# Editing a nanobody against a DUF192 domain-containing protein

The target was a DUF192 domain-containing protein from Desulfallaceae.

Target sequence, possibly a single domain: MLAGNLLLLNKSRDTVIGDRVLLAGTFAQRLRGLWGLDRDDFPAGSALVIAPCKQVHTWFMRFPIDVLFVDQDGLVLKVVPCLQPYRISPYLKRARMVIELPPGTIGETGTAENDVLNISDRR

Starting nanobody, numbered sequentially along the chain: QVQLQESGGGLVQAGGSLRLSCKASGIVFLISVTTWYRQAPGKERELVALIVRPGVIHTVDSVKGRFTISRDNVQNTVYLEMNNLKPEDTAVYYCNAERGIIANEYWGQGTQVTVSS

Backbone model:
Amino acid sequence: MLAGNLLLLNKSRDTVIGDRVLLAGTFAQRLRGLWGLDRDDFPAGSALVIAPCKQVHTWFMRFPIDVLFVDQDGLVLKVVPCLQPYRISPYLKRARMVIELPPGTIGETGTAENDVLNISDRR
Amino acid sequence: QVQLQESGGGLVQAGGSLRLSCKASGIVFLISVTTWYRQAPGKERELVALIVRPGVIHTVDSVKGRFTISRDNVQNTVYLEMNNLKPEDTAVYYCNAERGIIANEYWGQGTQVTVSS
């Protein structure tokens, strides 16, 4: 898993959403997601980017998550704060990816629908 | 490979108008988000406006109502129309283009805008 050098930025608000960005691109990575992790394994600043993806579930999750639905250009289509374990998210046809965040991150960063995001090398 | 060239800067009196252009060349169909930044002497570079596609734009509050961003896909050019210019708008304006959310970014070299009192 990639760690340490990627930032998830909200360009619209000039905020950093995460500085420990993980990319889940393979079929197995997308299926597993955060399965089996504890809250301490997914601390503040963590972000899991699942692409391609239009819907997520929280089966076998041990903690709630914040969820962002994002299109191919980085536009936030929908925010789902505090999705509890053992739930299923909405399905969004226009989504290209889903970003999973520790609970409360949406509120703390003020991230909203129609914000434009970017994943950047820190340098 | 994308190259960006800004143009349209210059000296203008307060209350005046300028139209900046950011022309893209190279593999331009890969560009999705274009952003105008500015940097005044001694200050950090700041976002001014961005465009994702027609109707999907963001403009910072300090220039809201005065600056308009738009895109011409035939000419591969993004414009920043600046009206009612103020001395505090004096800066070098930079164009930035991105290929999508996981960004290879491209930067222009900048165009100077100077607004006299």

All structures and outcomes here were computed from a structural model, so they are plausible predictions that no measurement has verified.

## 1. p.Thr35Tyr, p.Asn96Lys, p.Ile101Leu

In the starting nanobody, Thr35 (CDR1) hydrogen-bonded to target Lys11, which Asn96 (CDR3) just grazed. Ile101 (CDR3) lay against target Gly74, Met97 and Leu117 through Ile119, with its backbone hydrogen-bonded to target Asn118 and Ile119.

The modelled interaction got weaker, and the variant could not be placed reliably. A bulky tyrosine and a new positive charge may both have been poor neighbours for the target's lysine.

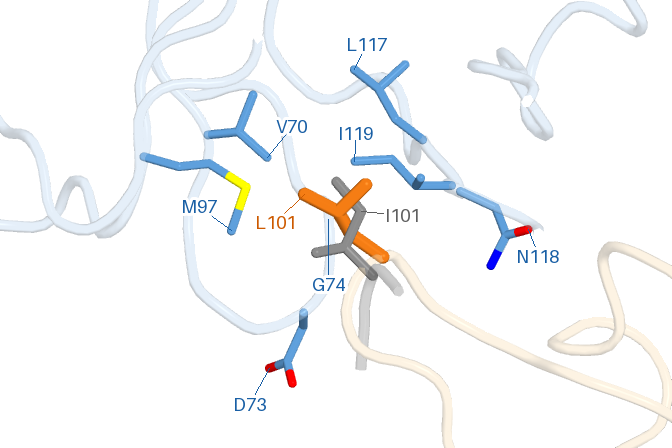
The p.Ile101Leu edit near target Gly74, Met97 and Ile119, with the old side chain gray, the new one orange and target residues blue. These views use one predicted model apiece and draw its polar contacts as dashes; the text counts only contacts that most of the models share.

## 2. p.Ser32Tyr, p.Thr35Tyr, p.Leu50Ile

Binder Ser32 (CDR1) touched target Asp73, Thr35 bonded to target Lys11, and Leu50 (CDR2) rested on target Val116.

This variant was expected to be a weaker binder than the start. Its contacts were uncertain, but aromatic rings may have crowded sites that held small hydroxyl side chains.

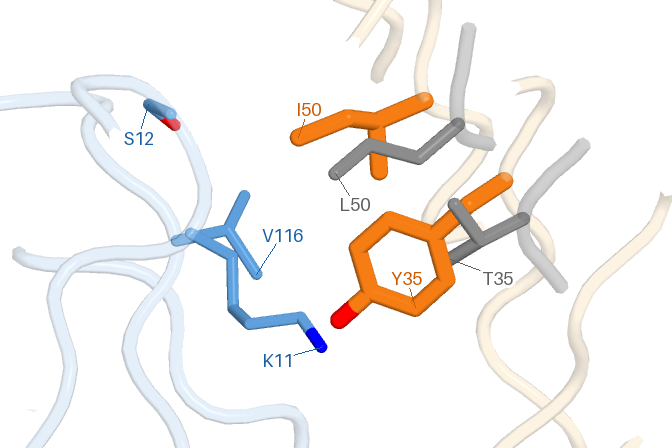
The p.Leu50Ile and p.Thr35Tyr edits beside target Lys11, Ser12 and Val116.

## 3. p.Arg99Ile, p.Ala103Val

In CDR3, Arg99 had no lasting partner, and Ala103 only brushed target Asn118 and Ile119.

Together, the edits weakened the modelled interaction. No dependable binding geometry emerged, so the contacts offered no explanation.

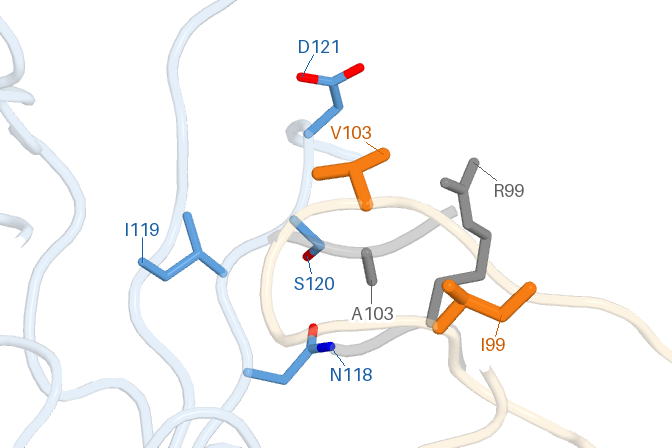
The p.Ala103Val and p.Arg99Ile edits with target Asn118 through Asp121.

## 4. p.Leu30Arg, p.Ile57Thr, p.Ala103Pro

Neither Leu30 (CDR1) nor Ile57 (CDR2) consistently reached the target, while binder Ala103 skimmed target Asn118 and Ile119.

The prediction was a weaker binder, with an unsettled position on the target. Proline lacks a backbone NH and restricts loop shape, which may have been awkward beside a target strand.

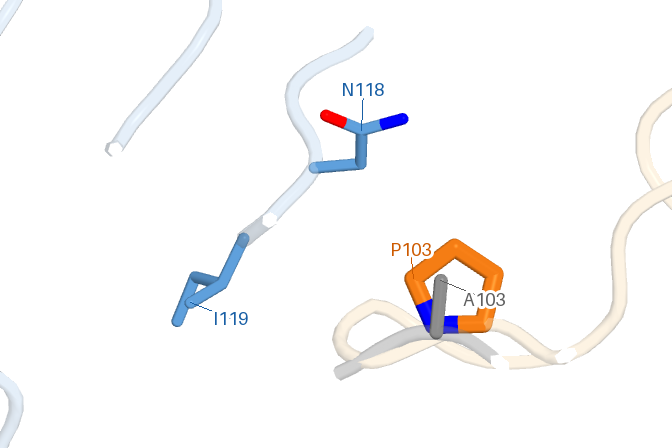
The p.Ala103Pro edit next to target Asn118 and Ile119.

## 5. p.Ser32His, p.Arg53Gln

Binder Ser32 sat against target Asp73. Arg53 (CDR2) formed salt bridges with target Asp71 and Asp73, although it also lay near the like charge of target Arg94.

The modelled interaction became weaker, and no trustworthy complex formed. Neutral glutamine would remove both repulsion and attraction, and the attraction may have mattered more.

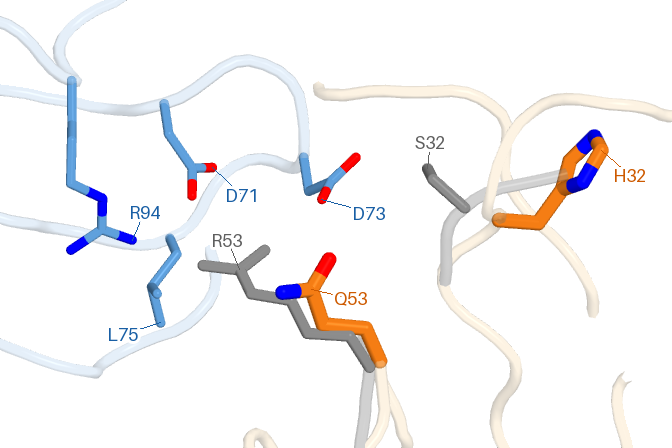
The p.Arg53Gln and p.Ser32His edits laid onto the earlier design's pose, near target Asp71, Asp73 and Arg94.

## 6. p.Leu50Met, p.Val52Ile, p.His58Asp

In CDR2, Leu50 and Val52 shared target Val116, and Val52 also met target Asp73. Binder His58 leaned on target Ser12 and hydrogen-bonded to its backbone.

A weaker binder was expected from this set. The new contacts were unresolved, though a short, negative aspartate probably could not reproduce histidine's interaction.

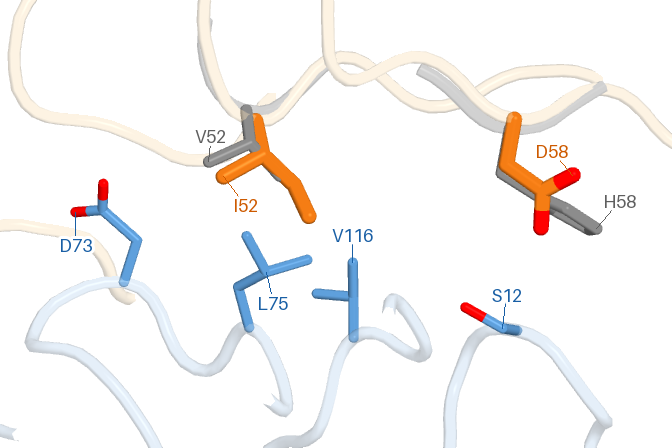
The p.Val52Ile and p.His58Asp edits overlaid on the earlier pose, with target Ser12, Asp73 and Val116.

## 7. p.Val52Glu, p.Arg53Asn

Binder Val52 contacted target Asp73 and Val116, while Arg53 paired with target Asp71 and Asp73.

The modelled interaction weakened, leaving no clear placement. Adding an acid and removing a base beside the target's acidic loop was probably unfavourable.

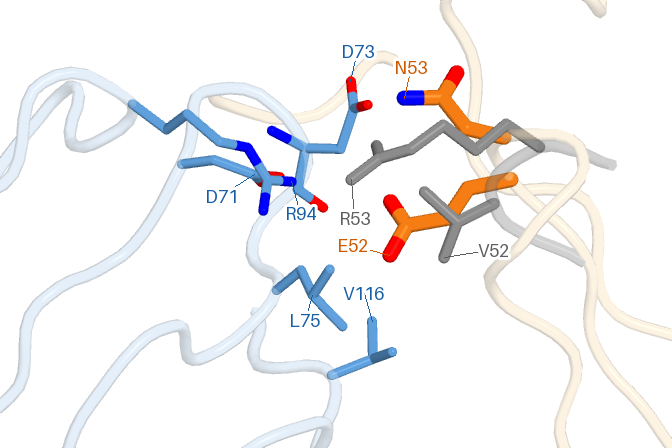
The p.Arg53Asn and p.Val52Glu edits superimposed on the earlier pose, near target Asp71, Asp73 and Val116.

## 8. p.Asn96Ala, p.Ile101Met, p.Ile102Pro

In CDR3, Asn96 lightly touched target Lys11, Ile101 covered the patch around target Met97, and Ile102 rested on target Ile119.

This combination was expected to bind more weakly. Its arrangement was uncertain, but proline may have distorted the neighbouring backbone where it bonded to the target strand.

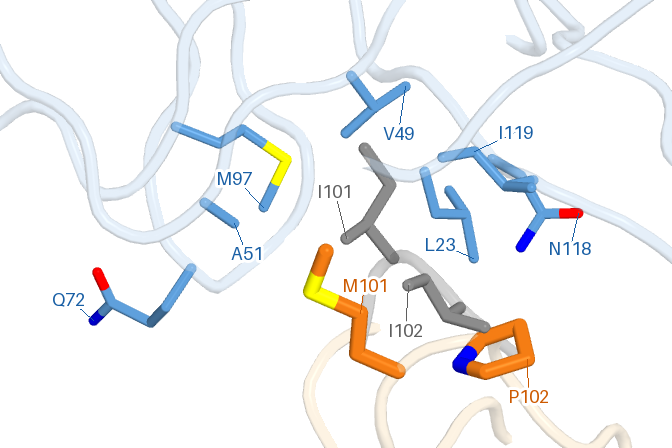
The p.Ile101Met and p.Ile102Pro edits laid onto the earlier pose, with target Met97, Asn118 and Ile119.

## 9. p.Ser32Asn, p.Val52Ala, p.Arg53Gly

Binder Ser32, Val52 and Arg53 all converged on target Asp73.

The result was a weaker modelled interaction without a convincing orientation. Trimming the CDR2 side chains likely sacrificed both nonpolar contact and charge pairing.

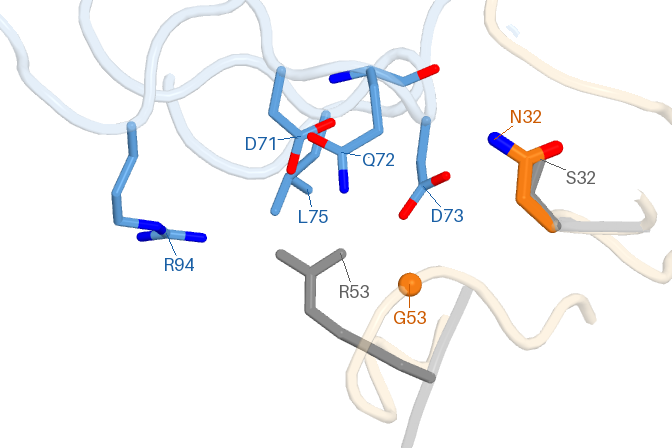
The p.Arg53Gly and p.Ser32Asn edits overlaid on the earlier pose, beside target Asp71, Gln72 and Asp73.

## 10. p.Ser32Val, p.Val52Ile, p.Ile101Trp

Binder Ser32 and Val52 both touched target Asp73, and Ile101 occupied the patch around target Gly74 and Met97.

The variant came out as a weaker predicted binder. It could not be positioned with confidence, and tryptophan may simply have been too large for that patch.

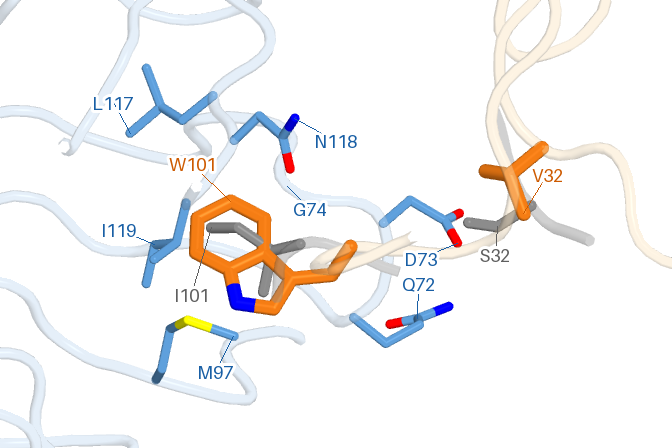
The p.Ile101Trp and p.Ser32Val edits near target Asp73, Gly74, Met97 and Ile119.

## 11. p.Ser32Leu, p.Arg53Lys, p.His58Leu

Binder Ser32 and Arg53 engaged the target's acidic loop, while His58 bonded to the backbone of target Ser12.

Although lysine kept the positive charge, the modelled interaction got weaker. No reliable contacts emerged, but the leucines may have been poor substitutes at polar sites.

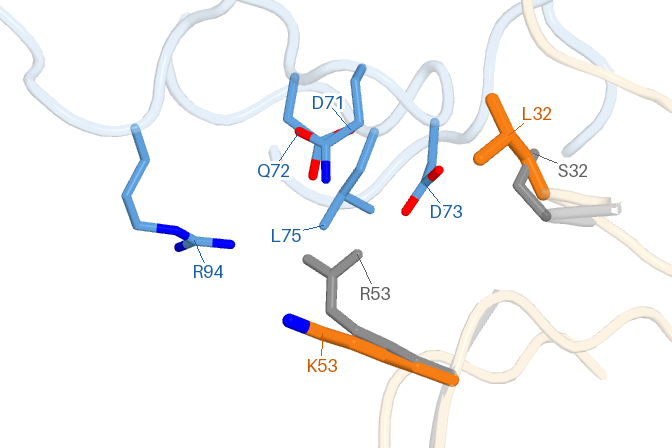
The p.Arg53Lys and p.Ser32Leu edits superimposed on the earlier pose, with target Asp71, Asp73 and Arg94.

## 12. p.Ile102Val, p.Ala103Val

Binder Ile102 lay on target Ile119, and Ala103 made glancing contact with target Asn118 and Ile119.

The pair was expected to give a weaker binder, so the start remained the running best. With the complex poorly defined, the cause was unclear.

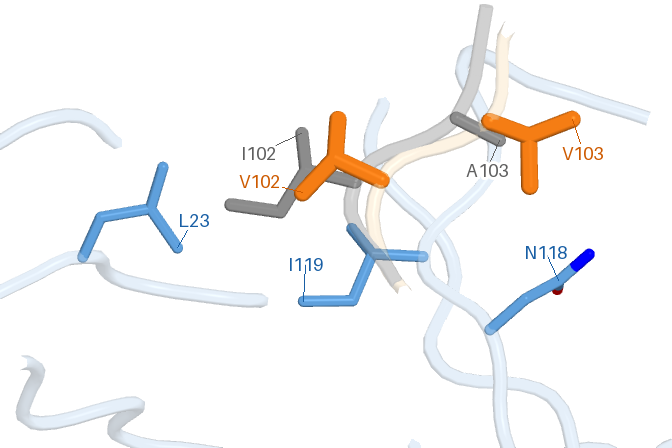
The p.Ala103Val and p.Ile102Val edits beside target Leu23, Asn118 and Ile119.

## 13. p.Pro54Ser, p.Ala103Val

Pro54 (CDR2) had no persistent target contact, and binder Ala103 only grazed target Asn118 and Ile119.

The modelled interaction got much stronger, and both edits entered the running best. Val103 formed a backbone-to-backbone hydrogen bond with target Ile119 and rested against target Ser120, while Ser54 brushed target Asp73 and Leu75. Binder Leu50 reached target Lys11. Arg53 settled against target Asp73, losing its bridge to target Asp71 but escaping target Arg94. Ile101 lost its backbone bond to target Asn118.

Longer backbone pairing along the target strand plausibly helped. However, p.Ala103Val also appeared in variants 3 and 12, so its companions mattered. Removing proline may have let CDR2 adjust, but neither edit could be credited alone.

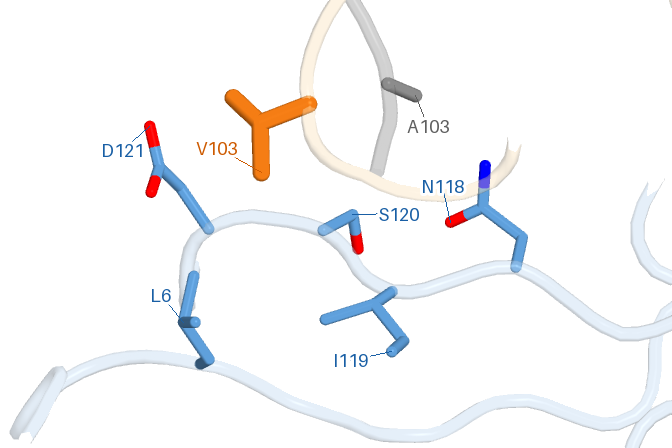
The p.Ala103Val edit alongside target Asn118, Ile119 and Ser120.

## 14. p.Thr35Ile, p.Leu50Phe, p.Arg53His

In the new running best, Thr35 hydrogen-bonded to target Lys11, Leu50 touched target Lys11 and Val116, and Arg53 formed a salt bridge with target Asp73.

This variant was expected to be a much weaker binder. Ile35 still touched target Lys11 but could not hydrogen-bond to it, and His53 scarcely reached target Asp73. Phe50 added contact with target Ser12, which apparently did not make up for the lost polar interactions.

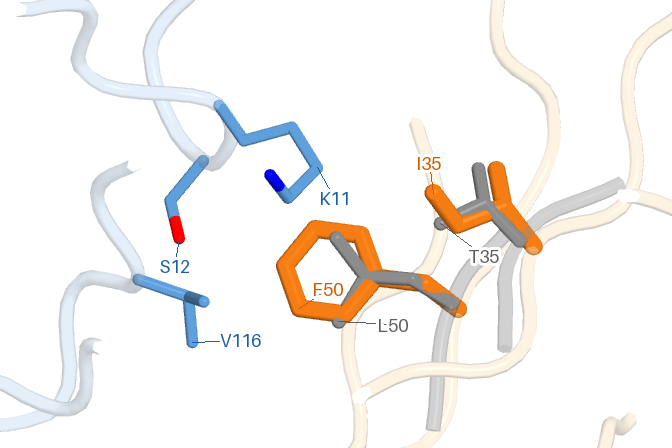
The p.Leu50Phe and p.Thr35Ile edits with target Lys11, Ser12 and Val116.

## 15. p.Val56Leu, p.Ile101Leu

Val56 (CDR2) sat on target Leu75. Binder Ile101 covered target Gly74, Met97 and Leu117 through Ile119.

The modelled interaction was weaker than the running best's. Yet Leu56 added target Asn114, and Leu101 kept the old partners while regaining the backbone bond to target Asn118. These contacts did not explain the loss, though the β-branched originals may have fitted better.

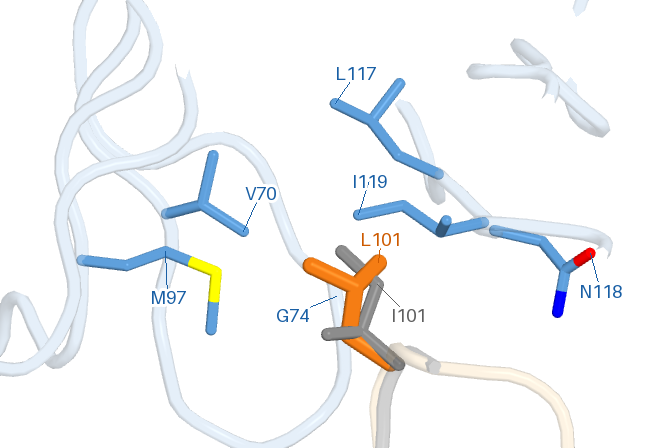
The p.Ile101Leu edit among target Val70, Gly74, Met97 and Ile119.

## 16. p.Phe29Ser, p.Glu98Asp, p.Arg99Ile

Phe29 (CDR1) and Arg99 (CDR3) had no regular target partners. Glu98 (CDR3) formed a salt bridge with target Lys11 and a hydrogen bond with target Asn118.

Expected to be a stronger binder, this variant became the running best with all three edits. Asp98 kept the salt bridge but lost the hydrogen bond, and neither Ser29 nor Ile99 gained a stable contact. Binder Asn96 now hydrogen-bonded to target Lys11, and Thr35 pressed against that lysine as Leu50 lost touch with it. Val56 gained target Asn114, while Val52 left target Asp73.

The shorter acid may have drawn the lysine into a better polar setting, although indirect effects of the other edits could not be excluded.

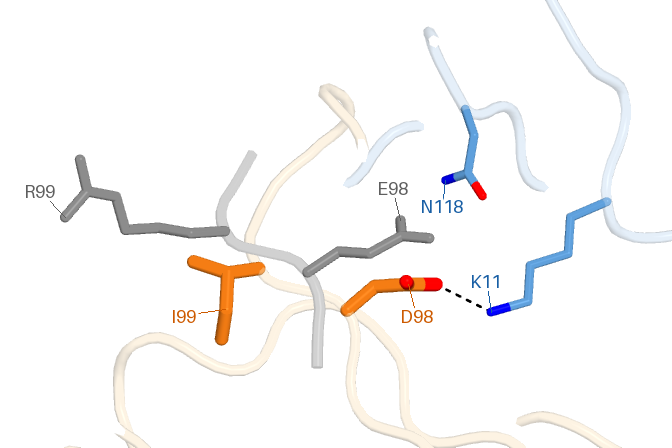
The p.Glu98Asp and p.Arg99Ile edits with target Lys11 and Asn118.

## 17. p.Arg53Ala, p.His58Leu

Binder Arg53 lay against target Asp73 in a salt bridge, and His58 touched target Ser12 and bonded to its backbone.

The modelled interaction got far weaker, and the variant had no dependable placement. Neither new side chain could supply those polar bonds, which likely explained the drop.

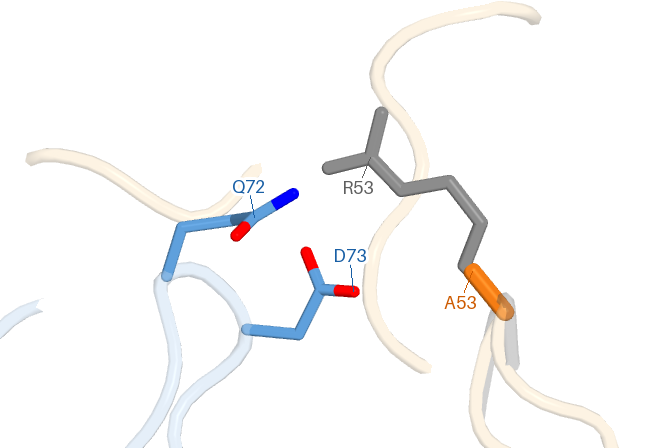
The p.Arg53Ala edit laid onto the earlier pose, beside target Gln72 and Asp73.

## The overall best and what the predictions favor

Variant 16 was the overall best and was expected to be a much stronger binder than the start. It carried p.Phe29Ser, p.Pro54Ser, p.Glu98Asp, p.Arg99Ile and p.Ala103Val.

Final sequence: QVQLQESGGGLVQAGGSLRLSCKASGIVSLISVTTWYRQAPGKERELVALIVRSGVIHTVDSVKGRFTISRDNVQNTVYLEMNNLKPEDTAVYYCNADIGIIVNEYWGQGTQVTVSS

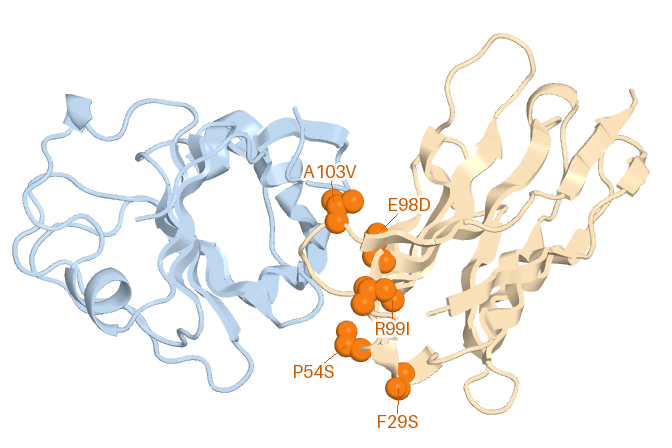
The whole final complex, with the target pale blue, the binder pale orange and side chains that differ from the start as orange spheres.

Every variant combined edits, so preferences at single positions remain inferences. Along the target's Leu117 to Ser120 strand, the predictions favored β-branched nonpolar residues, binder Ile101 and Val103, with backbones bonded to target Ile119. The valine paid off only once serine had replaced binder Pro54.

Around target Lys11, they favored short polar and acidic side chains at binder Thr35, Asn96 and Asp98, with framework Leu47 alongside. Target Asp73 was best served by binder Arg53 and a small, hydrogen-bonding Ser32, and target Ser12 by binder His58. Modest aliphatic residues at binder Leu50, Val52 and Val56 covered target Leu75, Asn114 and Val116.

In the binder, the predictions argued against replacing Arg53, His58 or Ile101, even conservatively, against enlarging Ser32 or Thr35, and against proline at 102 or 103. They favored keeping the salt bridges and backbone pairing over merely adding contact.